# Nanobody variants against a DUF2282 domain-containing protein

A proline stands out in the binding site of this DUF2282 domain-containing protein from Gammaproteobacteria. It sits in a strand beside a methionine, presenting a nonpolar ring on a surface rich in lysine and glutamate.

Target sequence: MNLIKTAAAATLLIVSAGSFAAKPTSIVFKGNSETADGTPFAEYTVKCSNGKQMPLTAWDKRRKWCVGEASAENCEKKQIKAAKEACDAA

Starting nanobody sequence: ELQLVESGGGLVQAGGSLTVSCAASGYGFSAFAYHWSRQAPGKERELVATITSYGSTAYADTVKGRFTISRDNAKNTLYLQMNSLKPEDTAMYYCARRKLFGSGGYYWGQGTQVTVSG

Modelled complex:
Amino acid sequence: MNLIKTAAAATLLIVSAGSFAAKPTSIVFKGNSETADGTPFAEYTVKCSNGKQMPLTAWDKRRKWCVGEASAENCEKKQIKAAKEACDAA
Amino acid sequence: ELQLVESGGGLVQAGGSLTVSCAASGYGFSAFAYHWSRQAPGKERELVATITSYGSTAYADTVKGRFTISRDNAKNTLYLQMNSLKPEDTAMYYCARRKLFGSGGYYWGQGTQVTVSG
Repeated sequence: MNLIKTAAAATLLIVSAGSFAAKPTSIVFKGNSETADGTPFAEYTVKCSNGKQMPLTAWDKRRKWCVGEASAENCEKKQIKAAKEACDAA
Repeated sequence: ELQLVESGGGLVQAGGSLTVSCAASGYGFSAFAYHWSRQAPGKERELVATITSYGSTAYADTVKGRFTISRDNAKNTLYLQMNSLKPEDTAMYYCARRKLFGSGGYYWGQGTQVTVSG
């Protein structure tokens, strides 16, 4: 059941109001790095329309884009799709 | 804004164990790497442990085998388990997260004091 079972269904309430998905407004290259075992990756920062910032990780010569710092999860083939997902999580 | 709040410090005897915690407020905890650093009186702040968003860990040589960094993404909480404590481990312990813009730098918590006697 939902979040405050005693208070009735109001707790489901998570809230349609005031919460629109943020959109990427810029994607900025931050630098190249590598994992401990030497696998190269690139770090990017996504700036979102709500003012928040999220990290992206690019692997395989920028053919794979994952949400998060040094992340191999939540990945897309296209940068803009990963950036959109990052801002949805922001 | 990101706020980092450490807790769990205290006085412990040499050879003992202690866990310190860091509660992070703000968005996107699971997407960031987090770090523990420490600063002993009269010394520079030094990196102790790091954990990536994917859970990979790294440690300073001085604490390897004794300290374990971990995270609970559901609770937005970072931990440092410290075992086999030595008087040399006495320090203010800080959790930190890297800033995404600017010339670098970190967001820091207020710190939690760990004092190892004996």

Every structure and binding outcome here comes from computational prediction rather than measurement. Residues are numbered sequentially along each chain, without an antibody numbering scheme.

At the start, binder residues A31, F32 and L100 gather around that proline, target P55, while binder R98 pairs with target E43 and E69. Each mutant is made from the parent sequence, meaning the best design so far, and is compared with it.

1. What A31→V in CDR1 and F101→E in CDR3 do to predicted binding is strengthen it. The larger valine keeps alanine's contact with target P55 and its backbone hydrogen bond to E69, and also reaches M54. The glutamate gives up the phenyl ring's packing against target V28, T45 and K47 and only grazes Q53, while binder Y27 loses target A90. Added nonpolar packing at position 31 may help, but neither edit is tested alone. Both enter the parent sequence.

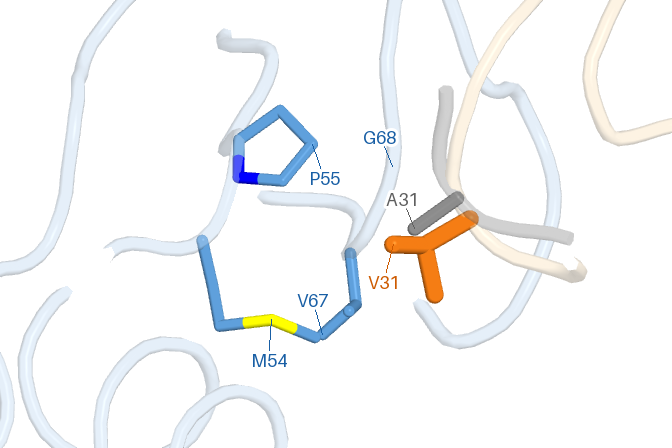
Binder edit A31→V, with the old side chain in gray, the new one in orange, and target M54, P55, V67 and G68 in blue. Here and below, any dashes link polar atoms that lie close in one sampled model; the discussion ignores those that don't recur across predictions.

2. The G28→I mutant is set against the parent sequence, and its predicted binding is judged far worse. This CDR1 glycine has no steady contact with the target, and the mutant cannot be placed reliably, so contacts do not explain the result. The loop may need glycine's small size or backbone freedom. G28 stays.

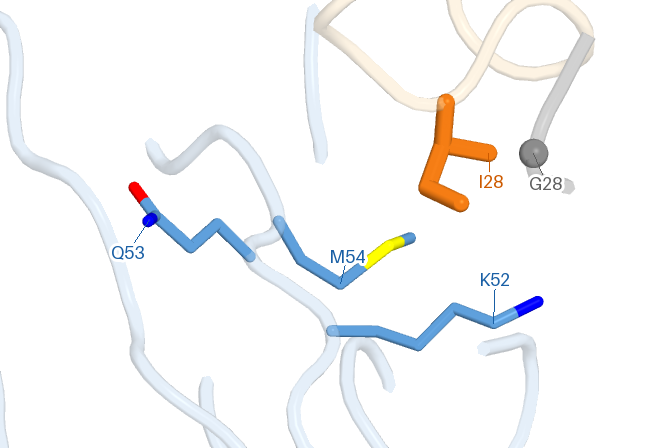
Binder edit G28→I, shown with target K52, Q53 and M54.

3. L100→F in CDR3 seems to enhance predicted affinity. Leucine lies against target T45, Q53, M54 and P55. Phenylalanine keeps P55, packs against K30 and E69, and hydrogen-bonds through its backbone to T45. The backbone of binder K99 gains a hydrogen bond to target K30, although that lysine now lies near the like charge of binder R98. The broad ring plausibly suits the proline and the hydrocarbon stems of the charged side chains. F100 is carried forward.

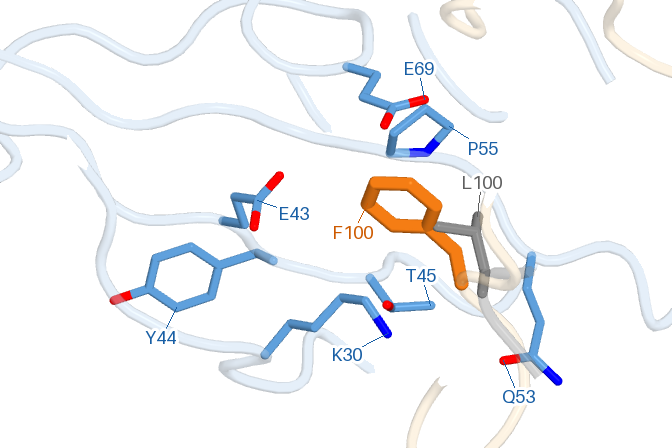
Binder edit L100→F among target K30, T45, Q53, P55 and E69.

4. The predicted effect of R98→N in CDR3 is to weaken binding greatly. Arginine forms salt bridges with target E43 and E69, whereas the short, neutral asparagine offers only a hydrogen bond to E69. The edit removes a positive charge from near target K30, but that relief appears to be worth much less than the lost ion pairs. R98 stays.

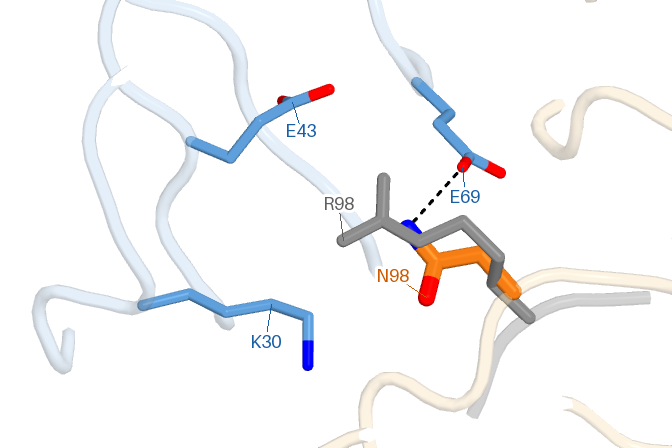
Binder edit R98→N, with target K30, E43 and E69.

5. The mutant carrying V31→H and K99→Q is judged about equivalent to the parent sequence in computed binding. Histidine keeps target M54 and the backbone bond to E69, and trades P55 for V67 and A89. Position 99 loses its backbone bond to target K30 and now just brushes it. Gains and losses may cancel, or both edits may matter little. Neither is kept.

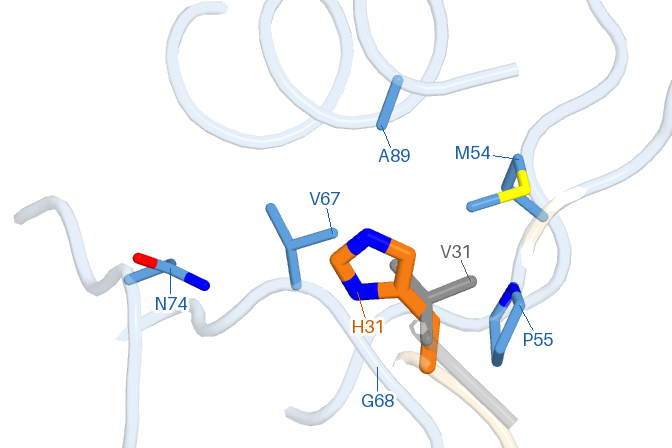
Binder edit V31→H, with target M54, P55, V67 and A89.

6. S53→L and Y54→S in CDR2 together seem to enhance modelled affinity. Binder S53 hardly reaches target E69 and S71, whereas leucine rests against G68 and S71 in the same loop. Removing the tyrosine sacrifices packing on target S71 and E73 and hydrogen bonds to N74 and the V67 backbone, leaving a faint contact with E73. Binder V31 also loses its packing on target M54, and binder A33 its packing on E69. Leucine's fit may outweigh these losses, though the contacts alone do not show why the pair does better. Both edits join the parent sequence.

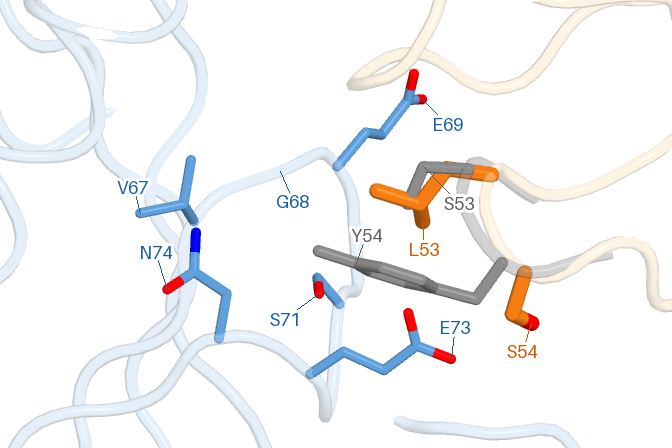
Binder edits S53→L and Y54→S, with target V67, G68, S71, E73 and N74.

7. What Y27→F and A33→R in CDR1 do to computed binding is weaken it severely. Phenylalanine keeps target K52 but loses M54 and, lacking a hydroxyl, the hydrogen bond to the Q53 backbone. Arginine preserves the backbone bond to target E69 and packs against that residue, while binder L53 exchanges target S71 for E69. A long side chain at position 33 may crowd the loop, but this mutant cannot separate the edits. Both are dropped.

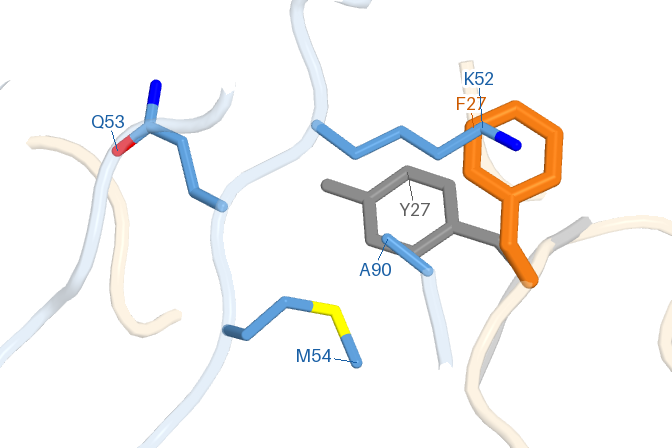
Binder edit Y27→F, with target K52, Q53, M54 and A90.

8. When the mutant with F32→N and F100→N is compared with the parent sequence, its predicted binding is far worse. Both phenylalanines lie against target P55, and F100 also covers target K30 and E69. With small polar amides in their place, no dependable model of the complex emerges. Nonpolar cover for the proline probably matters, although each ring's share is unknown. Both rings stay.

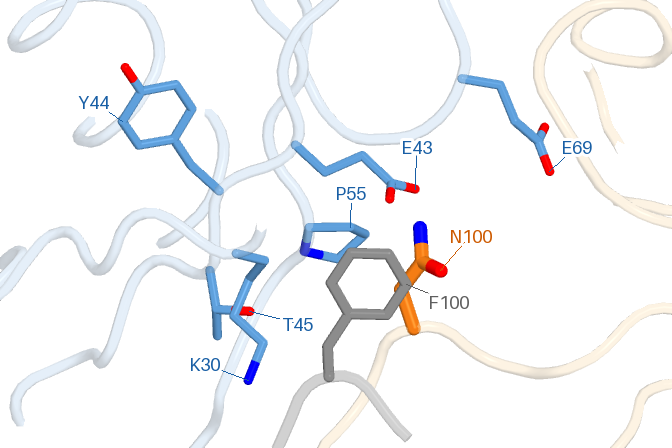
Binder edit F100→N, shown with target K30, T45, P55 and E69.

9. E101→D seems to diminish predicted affinity sharply. In the current parent sequence, the glutamate packs against target Q53. Aspartate, shorter by a methylene, instead makes a backbone hydrogen bond to target E43 and brings its negative charge close to that acid. The nanobody shifts: its V31 loses target P55 and the backbone bond to E69, and its L53 leaves G68. New packing on target A90, V67 and E69 apparently fails to offset the displacement and likely repulsion. Even an edit that conserves charge can rearrange a modelled interface. E101 stays.

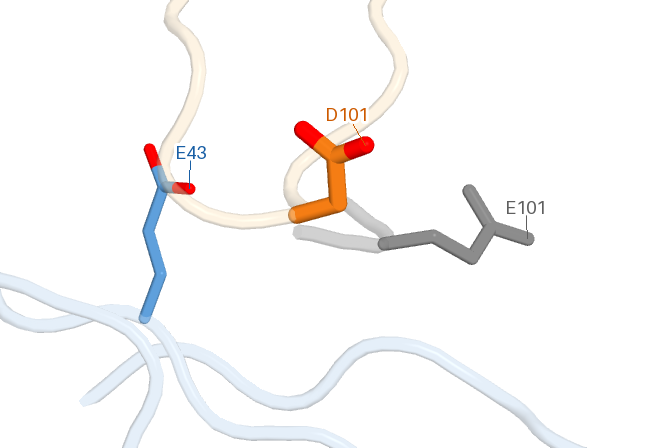
Binder edit E101→D beside target E43, with the old binder laid onto the new pose.

10. The expected effect of F32→I and S54→G is to weaken binding greatly. Binder F32 rests on target P55 and binder S54 only skims target E73, while the mutant has no trustworthy placement. A branched side chain may substitute poorly for a flat ring against proline, or glycine may loosen CDR2. Neither edit is kept.

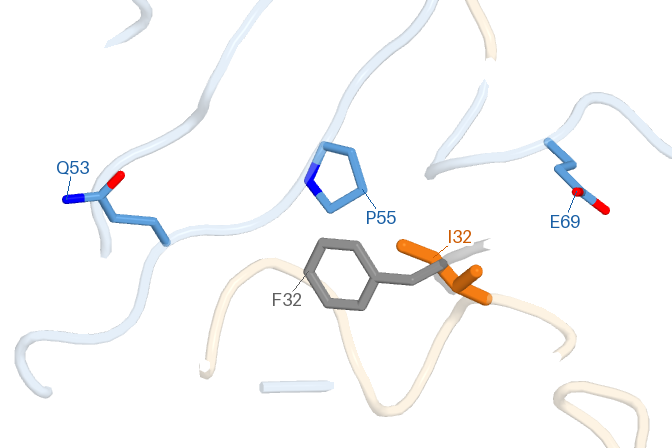
Binder edit F32→I, shown with target Q53, P55 and E69.

11. The Y27→W mutant is weighed against the parent sequence, and its computed binding is judged worse. Tryptophan packs along target K52, Q53 and M54 but lacks tyrosine's hydrogen bond to the Q53 backbone. Either the missing bond or the bulk of the indole could be responsible. Y27 stays.

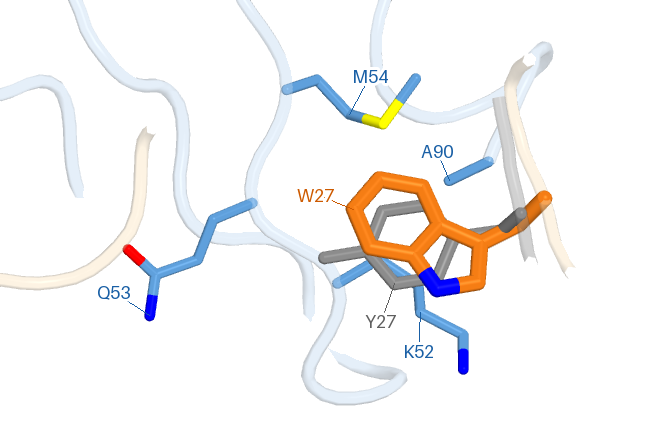
Binder edit Y27→W, with target K52, Q53, M54 and A90.

12. F100→L seems to diminish modelled affinity. Leucine resumes its packing on target T45, Q53, M54 and P55 and its backbone bond to K30, giving up the ring's packing on K30 and E69. Binder V31 gains target M54 and binder L53 gains E69, while binder E101 loses Q53. This reversal of mutant 3 indicates that the preference for phenylalanine survives the CDR2 edits. F100 stays.

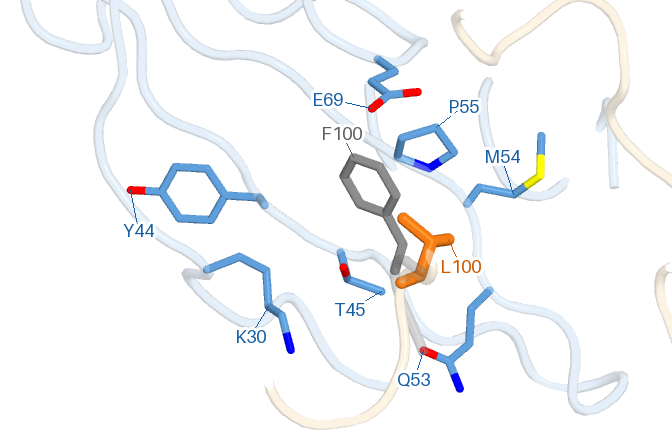
Binder edit F100→L among target K30, T45, Q53, M54, P55 and E69.

13. What Y27→F and F100→N do to predicted binding is weaken it drastically. They remove the hydroxyl that bonds to the backbone of target Q53 and the ring that spans K30, P55 and E69, and the nanobody's position becomes uncertain. Mutant 8 shares F100→N and fares similarly, which casts suspicion on that edit without isolating it. The parent sequence is unchanged.

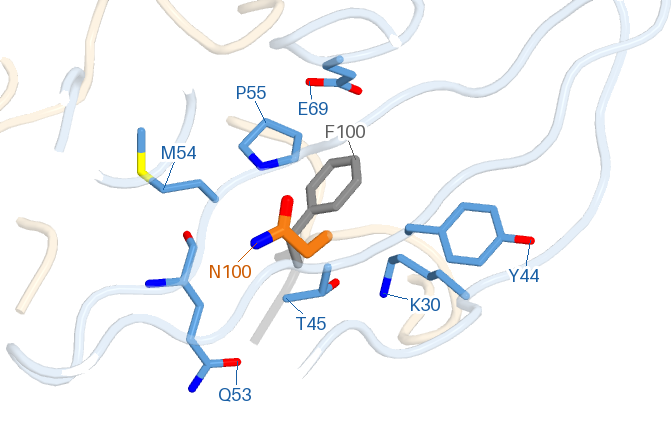
Binder edit F100→N with target K30, T45, P55 and E69, the mutant laid onto the earlier design's pose.

14. The mutant with L53→F and R98→L is judged far worse than the parent sequence in predicted binding, and it yields no convincing arrangement of the complex. Leucine at position 98 cannot form arginine's salt bridges to target E43 and E69, a loss that mutant 4 suggests is costly in itself. Phenylalanine may also be too large where binder L53 meets target G68 and S71. Both edits are dropped.

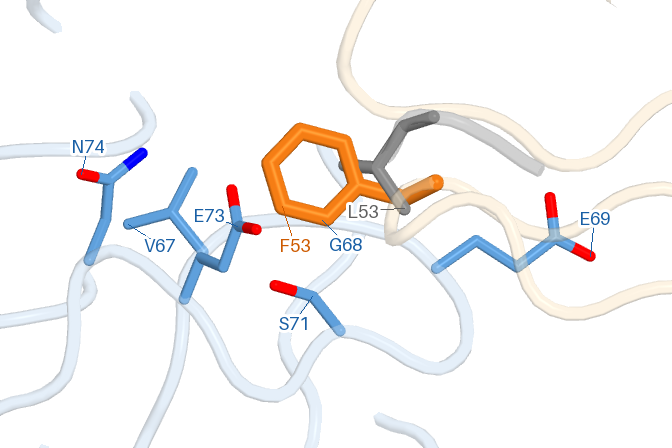
Binder edit L53→F, shown with target G68, E69, S71 and E73.

15. F100→W and E101→Y together seem to diminish computed affinity. Tryptophan keeps target K30, P55 and E69 and extends to E43 and T57. It hydrogen-bonds to target T45 and the Y44 backbone, and its own backbone bonds to K30. Tyrosine packs against target Q53 as glutamate does, and binder V31 gains target M54. These richer contacts do not explain the decline, and neither edit is kept.

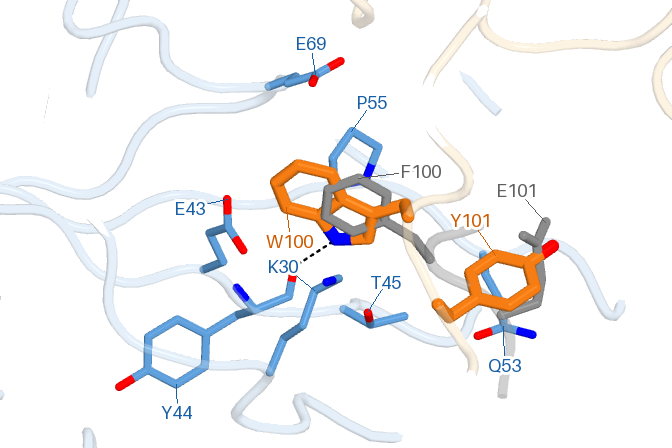
Binder edits F100→W and E101→Y, with target K30, E43, Y44, T45, Q53, P55 and E69.

16. The modelled effect of S54→T and E101→A is to weaken binding greatly. Threonine settles against target E73, and alanine at position 101 lies on target K30 and E43 instead of Q53. Binder F100 picks up target Q53 but loses K30, E69 and its backbone bond to T45. Binder V31 and F32 gain target M54 and E69, respectively. The altered seating of F100 is a plausible cause, though neither edit is isolated. Both are dropped.

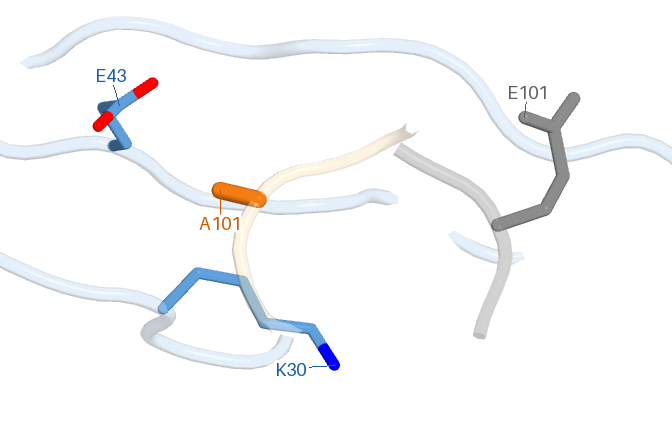
Binder edit E101→A with target K30 and E43, the old binder laid onto the new pose.

17. The mutant with Y27→F and L53→I is compared with the parent sequence, and its predicted binding is judged about equivalent. Phenylalanine keeps target K52 and M54 without the hydrogen bond to Q53, and isoleucine meets target G68 and S71 as leucine does. Unless the edits offset each other, the tyrosine hydroxyl contributes little. That reading points toward A33→R in mutant 7, tryptophan's bulk in mutant 11 and F100→N in mutant 13. The parent sequence is retained.

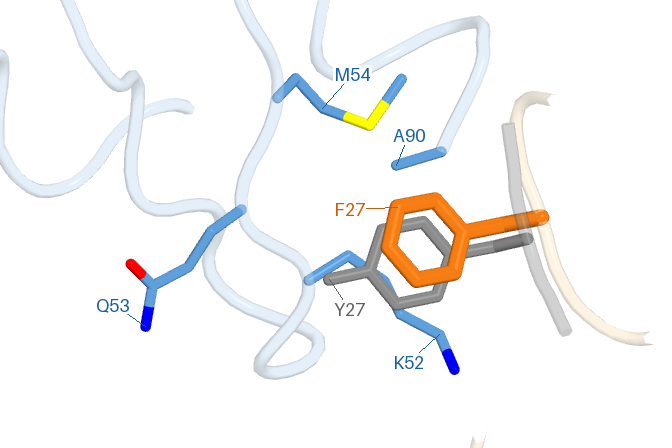
Binder edit Y27→F beside target K52, Q53, M54 and A90.

The best design overall is mutant 6, which carries A31→V, S53→L, Y54→S, L100→F and F101→E. It is predicted to bind far better than the starting nanobody, and its interface is modelled with confidence.

Final sequence: ELQLVESGGGLVQAGGSLTVSCAASGYGFSVFAYHWSRQAPGKERELVATITLSGSTAYADTVKGRFTISRDNAKNTLYLQMNSLKPEDTAMYYCARRKFEGSGGYYWGQGTQVTVSG

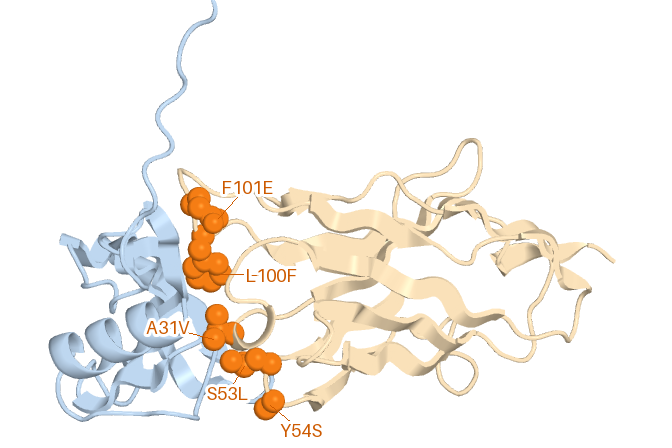
The whole final complex, with the target in pale blue, the binder in pale orange and side chains that differ from the start as orange spheres.

Against this target, the predictions favor a binder that covers the proline with nonpolar side chains and supplies a positive charge to the nearby glutamates. Binder V31, F32 and F100 surround target P55, and binder R98 bridges target E43 and E69. Phenylalanine is preferred to leucine at position 100, and glutamate is strongly preferred to aspartate at 101. Backbone hydrogen bonds tie binder positions 31 and 33 to target E69, 99 to K30, and 100 to T45.

Around that core, the predictions favor tyrosine or perhaps phenylalanine at binder position 27, glycine at 28, and leucine or isoleucine at 53 alongside serine at 54. Single edits argue against tryptophan at 27, isoleucine at 28 and a short neutral side chain at 98. Paired edits warn, less certainly, against arginine at 33, loss of the ring at 32, asparagine or tryptophan at 100, and alanine at 101.